# Redesigning a minibinder for a putative pre-16S rRNA nuclease

The target is a putative pre-16S rRNA nuclease from Actinomycetota.

Target sequence: MRPGVRVGVDVGKARIGVSRSDPDGMLALPVETVARADDGSDIARIQALVTEFGAVEAIVGLPLSLSGVHTLSTDDAVGFAERLAEAIGIPVRLVDERLSTVTAQSALRASGRTTRNSRSVVDQAAATVILQHALDAERASGNPPGTLAT

Starting binder: NEDLKRFIRILRAMIRDYERLKDYWERRSDLDSARKAAQVRFAAKAIEKLRKMLAILIKELEKEEKKEKKKKKR

A model of the two together, with the target as the first chain:
Amino acid sequence: MRPGVRVGVDVGKARIGVSRSDPDGMLALPVETVARADDGSDIARIQALVTEFGAVEAIVGLPLSLSGVHTLSTDDAVGFAERLAEAIGIPVRLVDERLSTVTAQSALRASGRTTRNSRSVVDQAAATVILQHALDAERASGNPPGTLAT
Amino acid sequence: NEDLKRFIRILRAMIRDYERLKDYWERRSDLDSARKAAQVRFAAKAIEKLRKMLAILIKELEKEEKKEKKKKKR
């Protein structure tokens, strides 16, 4: 297991869930929800969190269909991860959400039907699940999870 | 709905795993005490946040199920 804090990112249409790990990469913890923005303030906020935590890598969930087909959400997440990688100066990895879950996709769908407080909870919880899955995958394989967003 | 139920089940399992890991770290006497304490505090914080989130999601599930039953009766 590589040392250092990771940041988990769940990219939604309107909102971004953020999580972080401990420095040993054992557990994920919910952090906050960031509003998507056209002016770059969303990426700037994530960059500030990366700096605050001293994070060494970011993990972005890659939403694929169950058959592995790219969707509009897939393209949006990839584009966001590429912009994030340009901004934060640390590696950004895209991790396939299918293996952790129907759950990350389910949480995104559920957020459209819940109260404002529940939406933020769903976003942060999804980011935590995504990050925990990535930590578990690296621990099991001995290799970095997913693919670089470069 | 089924998607929310699945998410609740995964969060419950995650909390249980974090509780077991926290107990494991607390019981270890053969590790650096500062590193142990940091891991225990991090796990405790993660468990606390996830439990609060879980409580909110369970309340939302109960509201959704109550609405669906009223719609089916009408």

All structures and binding changes here are computer predictions, not measurements.

## Met53Arg + Leu57Lys

Q: On the binder's second helix, Met53 nestles against target Pro30, Val121, Gln124 and Ala125, while Leu57 meets Val121. What if both become positively charged?

A: Predicted binding is far weaker, and the candidate cannot be placed reliably. Burying charges against this mostly nonpolar patch is probably costly.

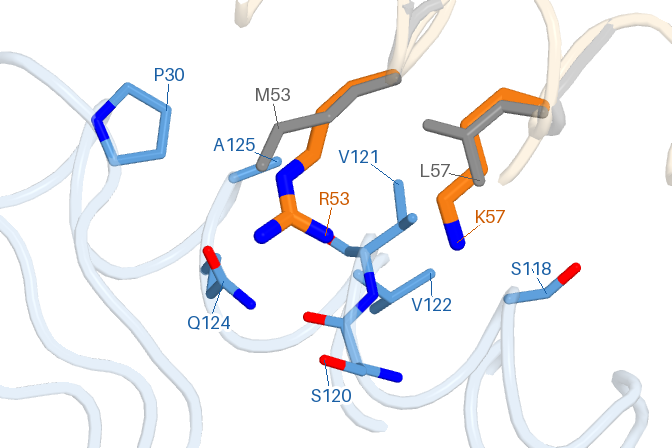
Met53Arg + Leu57Lys overlaid on the baseline pose near target Pro30, Val121 and Ala125, with old side chains gray, new ones orange and target residues blue. Here and below, any dashes link polar atoms that lie close in one sampled model; the discussion ignores those that don't recur across predictions.

## Phe42Gln + Met53Tyr

Q: Binder Phe42, also on the second helix, covers target Ser21, Asp22, Leu27 and Leu29. Can glutamine replace it while tyrosine takes over Met53's patch?

A: The modelled interface deteriorates sharply, leaving the binding geometry uncertain. Glutamine may cover the leucines poorly, and tyrosine may be too rigid for methionine's space.

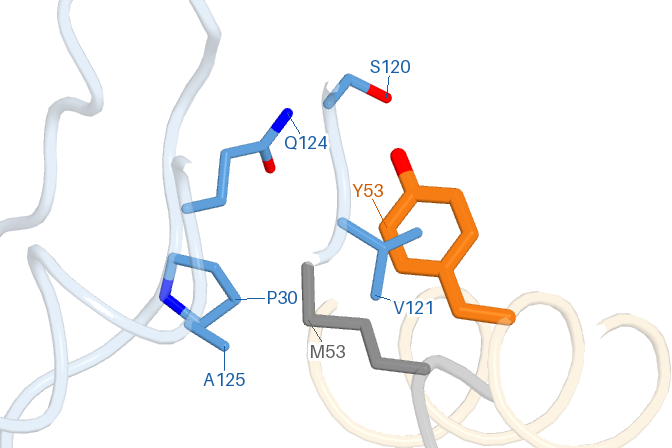
Met53Tyr beside target Pro30, Val121 and Gln124.

## Gln39Asn + Glu60Arg

Q: At opposite ends of the second helix's binding face, Gln39 hydrogen-bonds to target Asp22 and Asp24, and Glu60 to target Ser118. What comes of shortening one and reversing the other's charge?

A: Predicted affinity decreases greatly, and no dependable arrangement emerges. Asparagine may fall short of the aspartates, while target Arg113 could repel the arginine.

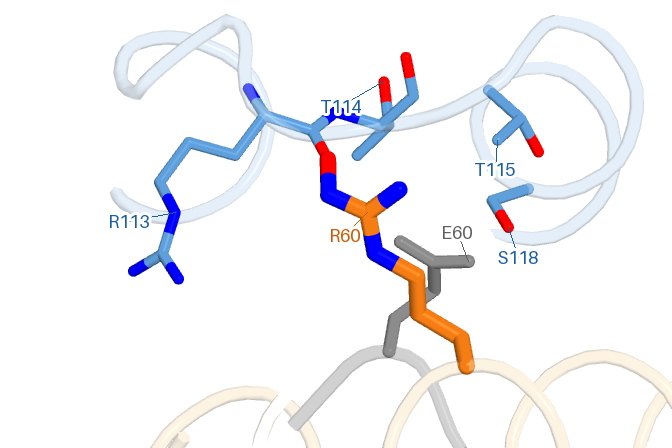
Glu60Arg near target Arg113, Thr114 and Ser118.

## Leu11Pro + Ala46Leu

Q: Leu11 on the binder's first helix touches target Ala125, and Ala46 on the second touches target Leu29. How do proline and leucine fare?

A: Predicted binding is much weaker, with the binder's placement unresolved. Proline tends to disrupt helices, and leucine may crowd a close fit.

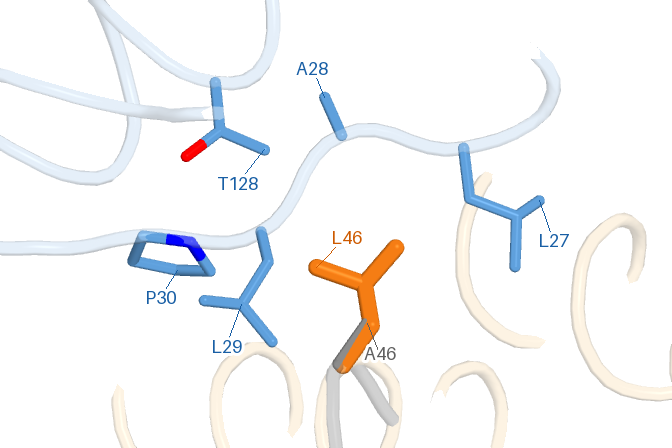
Ala46Leu overlaid on the baseline pose near target Leu27, Leu29 and Pro30.

## Met14Gln + Phe42Val

Q: Binder Met14, on the first helix, lies against target Val129 and Gln132. What if it turns polar while Phe42, over target Leu27 and Leu29, shrinks?

A: Predicted affinity decreases steeply, and no convincing complex forms. Both substitutions remove hydrophobic surface, a plausible cause.

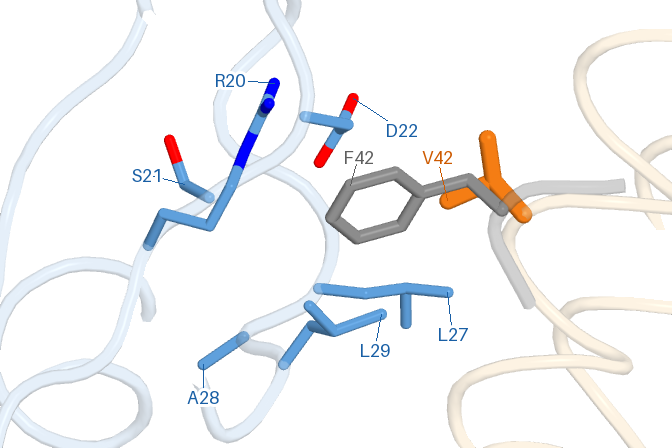
Phe42Val overlaid on the baseline pose near target Ser21, Asp22, Leu27 and Leu29.

## Asn1Leu + Ala43Arg

Q: Asn1, at the binder's tip, has no consistent partner, and second-helix Ala43 grazes target Leu27. What do leucine and arginine do here?

A: The modelled interface deteriorates badly, without a trustworthy docking position. A long, charged side chain beside target Leu27 is the likelier culprit, though it is not tested alone.

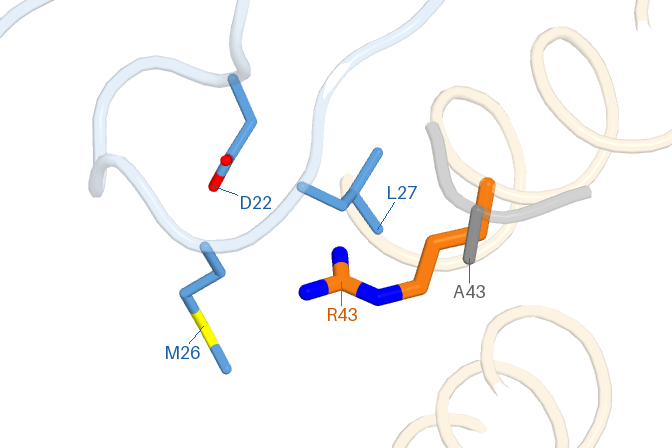
Ala43Arg near target Asp22, Met26 and Leu27.

## Ile56Phe + Glu60Leu

Q: Late in the binder's second helix, Ile56 contacts target Ser118 and Val121, next to Glu60's hydrogen bond with Ser118. What happens when this end becomes more hydrophobic?

A: Predicted binding is far weaker. Binder Phe56 keeps the same partners, while Leu60 meets target Leu108 and gives up the hydrogen bond, which may explain part of the loss.

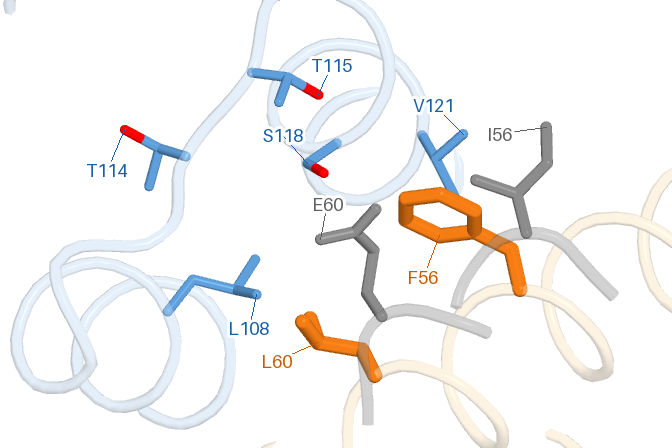
Ile56Phe + Glu60Leu near target Leu108, Ser118 and Val121.

## Ile10Ser + Leu21Tyr

Q: On the binder's first helix, Ile10 rests against target Val129, and Leu21 just brushes target Met26 and Leu27. How does shrinking one and enlarging the other play out?

A: The modelled interface improves, and this candidate becomes the baseline. Binder Tyr21 settles against Met26 and Leu27, although Ser10 has no regular partner and binder Phe7 loses target Ala126. The ring's fuller coverage of the target loop probably outweighs those losses, but the substitutions are not tested separately.

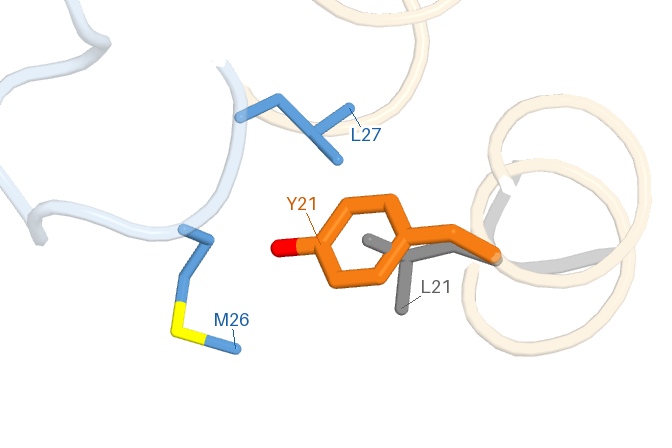
Leu21Tyr beside target Met26 and Leu27.

## Leu4Glu + Glu60Ile

Q: In this baseline, first-helix Leu4 makes no lasting contact, while Glu60 touches target Thr114 and hydrogen-bonds to Ser118. What if the former gains a charge and the latter loses one?

A: Predicted affinity decreases. Binder Glu4 reaches target Leu108, and Ile60 touches Ser118 without hydrogen bonding. Binder Leu11 and Met14 also lose target Ala125 and Val129, respectively. Any of these losses could contribute.

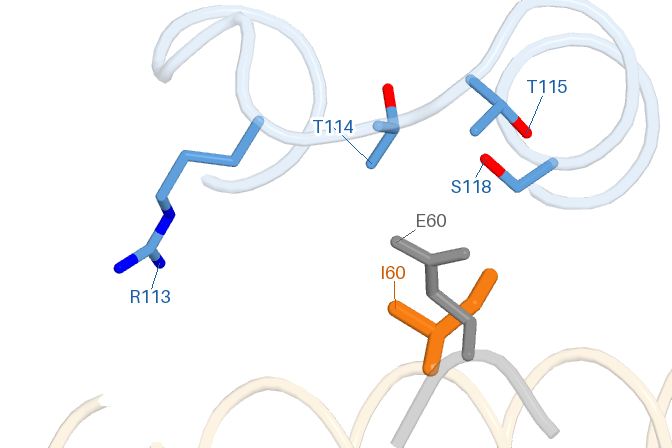
Glu60Ile near target Thr114 and Ser118.

## Arg6Tyr + Ala43Val

Q: Binder Arg6, on the first helix, lacks a steady partner, and Ala43 only skims target Leu27. How do tyrosine and valine compare?

A: Much weaker predicted binding follows. Val43 now leans on Leu27 and Tyr6 stays unengaged, while binder Leu11 loses target Ala125, and binder Met14 and Tyr18 lose their packing against target Gln132. Extra bulk at position 43 may shift the first helix.

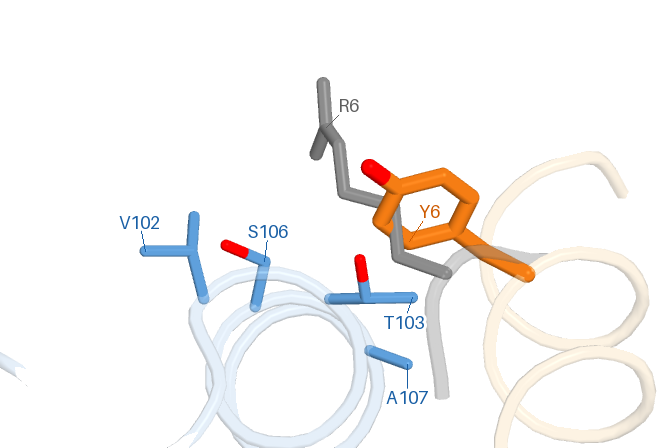
Arg6Tyr near target Val102, Thr103 and Ser106.

## Phe7Leu + Met53Leu

Q: First-helix Phe7 contacts target Val122 and Ala125, adjoining Met53's patch. What if both binder residues become leucine?

A: Predicted affinity is essentially unchanged, so the baseline stays. Leu53 keeps all of methionine's partners, and Leu7 keeps Ala125. Binder Met14 gains target Thr128, while hydrogen bonds to target Asp22 and the Pro30 backbone disappear. Leucine appears to preserve enough hydrophobic contact at both sites.

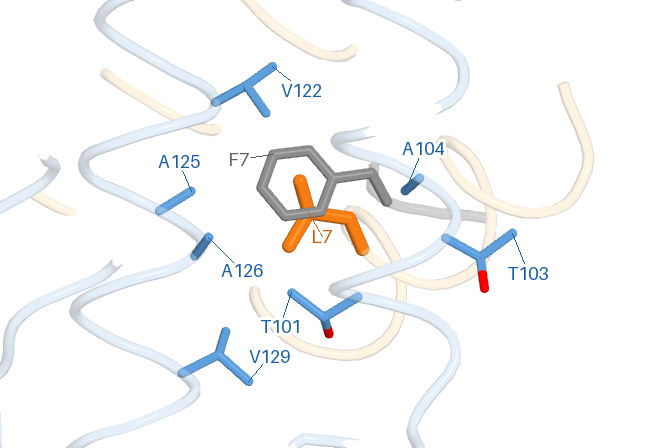
Phe7Leu near target Val122, Ala125 and Val129.

## Ala46Pro + Glu60Thr

Q: Binder Ala46 sits against target Leu29, and Glu60 against target Thr114 and Ser118. Can proline and threonine stand in?

A: The modelled interface deteriorates severely, and the binder's position becomes uncertain. Proline probably distorts the second helix, and threonine may be too short to reach Ser118.

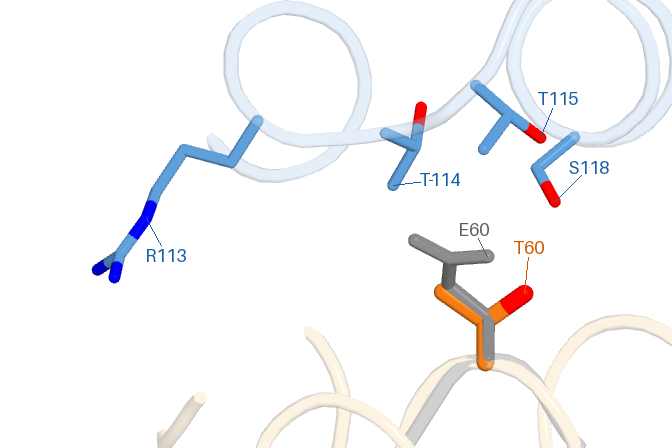
Glu60Thr overlaid on the baseline pose near target Thr114 and Ser118.

## Arg6Ser + Met14Asn

Q: What do short polar side chains do in place of the binder's unpartnered Arg6 and of Met14, which spans target Val129 and Gln132?

A: Predicted affinity decreases sharply. Ser6 only grazes target Val102, Asn14 scarcely reaches Val129, and binder Leu11 loses target Ala125. Together with the Met14Gln candidate, this suggests that position 14 needs nonpolar reach, though neither isolates it.

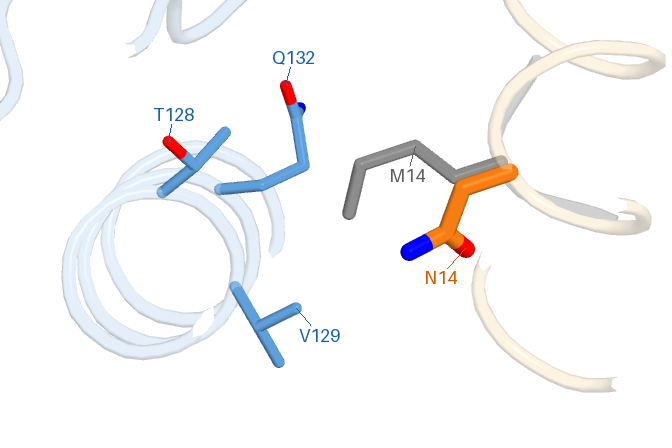
Met14Asn beside target Thr128, Val129 and Gln132.

## Asp3Asn + Leu4Ile

Q: Neither Asp3 nor Leu4, early in the binder's first helix, consistently touches the target in this baseline. What do similarly sized replacements bring?

A: Predicted binding stays about level, and neither substitution is kept. Asn3 meets target Ser106 and Ile4 meets target Ala110, but these peripheral contacts seem to add little.

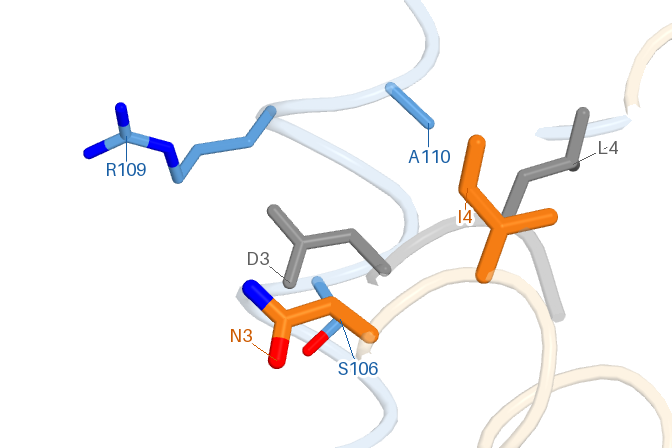
Asp3Asn + Leu4Ile near target Ser106, Arg109 and Ala110.

## Phe7Leu + Gln39Arg

Q: Binder Phe7 touches target Val122 and Ala125, and Gln39 hydrogen-bonds to target Asp22 and Asp24. What happens with leucine and arginine in their places?

A: Predicted binding is stronger, and both substitutions join the baseline. Arg39 forms a salt bridge with Asp24, while Leu7 keeps the ring's partners and adds target Val102. Binder Ser10 and Met14 gain target Val129 and Thr128, respectively, although binder Lys49 and Leu50 lose some packing. Since Phe7Leu gives no net gain alongside Met53Leu, a positive charge facing the acidic loop is the likelier explanation, though unproven.

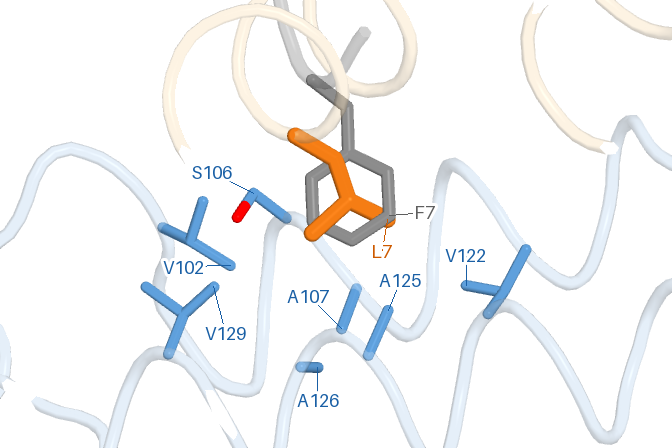
Phe7Leu near target Val102, Val122 and Ala125.

## Arg35Asp + Ala46Met

Q: Second-helix Arg35 also forms a salt bridge with target Asp24. What if its charge reverses while binder Ala46, against target Leu29, grows?

A: Predicted affinity decreases greatly. Asp35 finds no steady partner, while Met46 still touches Leu29. Binder Lys49 and Leu50 gain contacts, but Ser10 and Leu11 lose theirs. Repulsion from Asp24 and crowding at position 46 are both plausible causes.

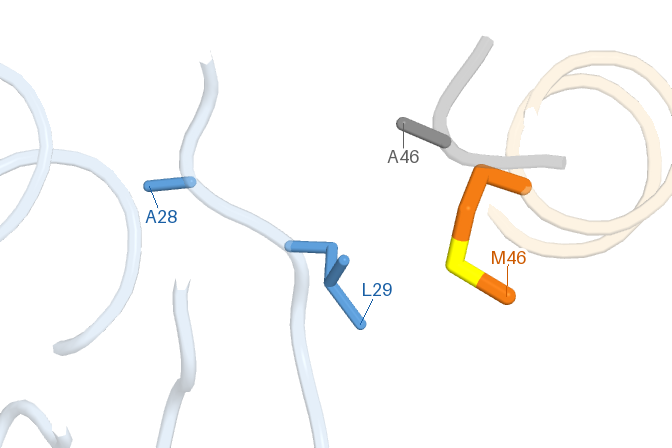
Ala46Met beside target Ala28 and Leu29.

## Phe7Leu + Ile10Ser + Leu21Tyr + Gln39Arg

The best design carries these four substitutions. Its interface is modelled with confidence, and its predicted binding is stronger than the starting binder's.

Final binder: NEDLKRLIRSLRAMIRDYERYKDYWERRSDLDSARKAARVRFAAKAIEKLRKMLAILIKELEKEEKKEKKKKKR

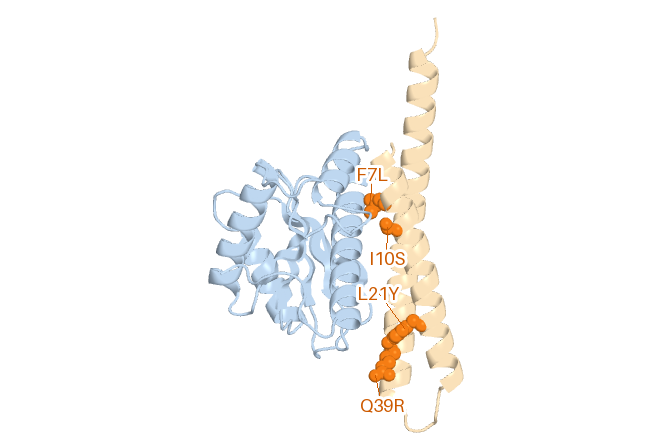
The final complex, with the target pale blue, the binder pale orange and substituted side chains as orange spheres.

## What this target wants

Because the substitutions come in pairs, these preferences are inferences. The predictions favor a hydrophobic center: leucine or phenylalanine at binder position 7, Leu11, Met14, and methionine or leucine at 53, all facing the target helix from Val121 to Gln132. Binder Phe42 and Tyr21 lay aromatic rings around target Leu27, with small alanines favored nearby at 43 and 46.

Around that center, the predictions favor matched polar groups: binder Arg35 and Arg39 for target Asp24, and binder Glu60 for target Ser118. Binder Tyr18, never varied, hydrogen-bonds to target Gln132 and the Ala28 backbone.

The binder changes to avoid, judging by the candidates with weaker predicted binding, are prolines within the helices, polar or charged replacements at 14, 42, 53 and 57, extra bulk at 43 or 46, and an acid at 35. Every candidate that replaces Glu60 or Arg6 also fares worse, although the contacts offer no clear reason for Arg6 to matter.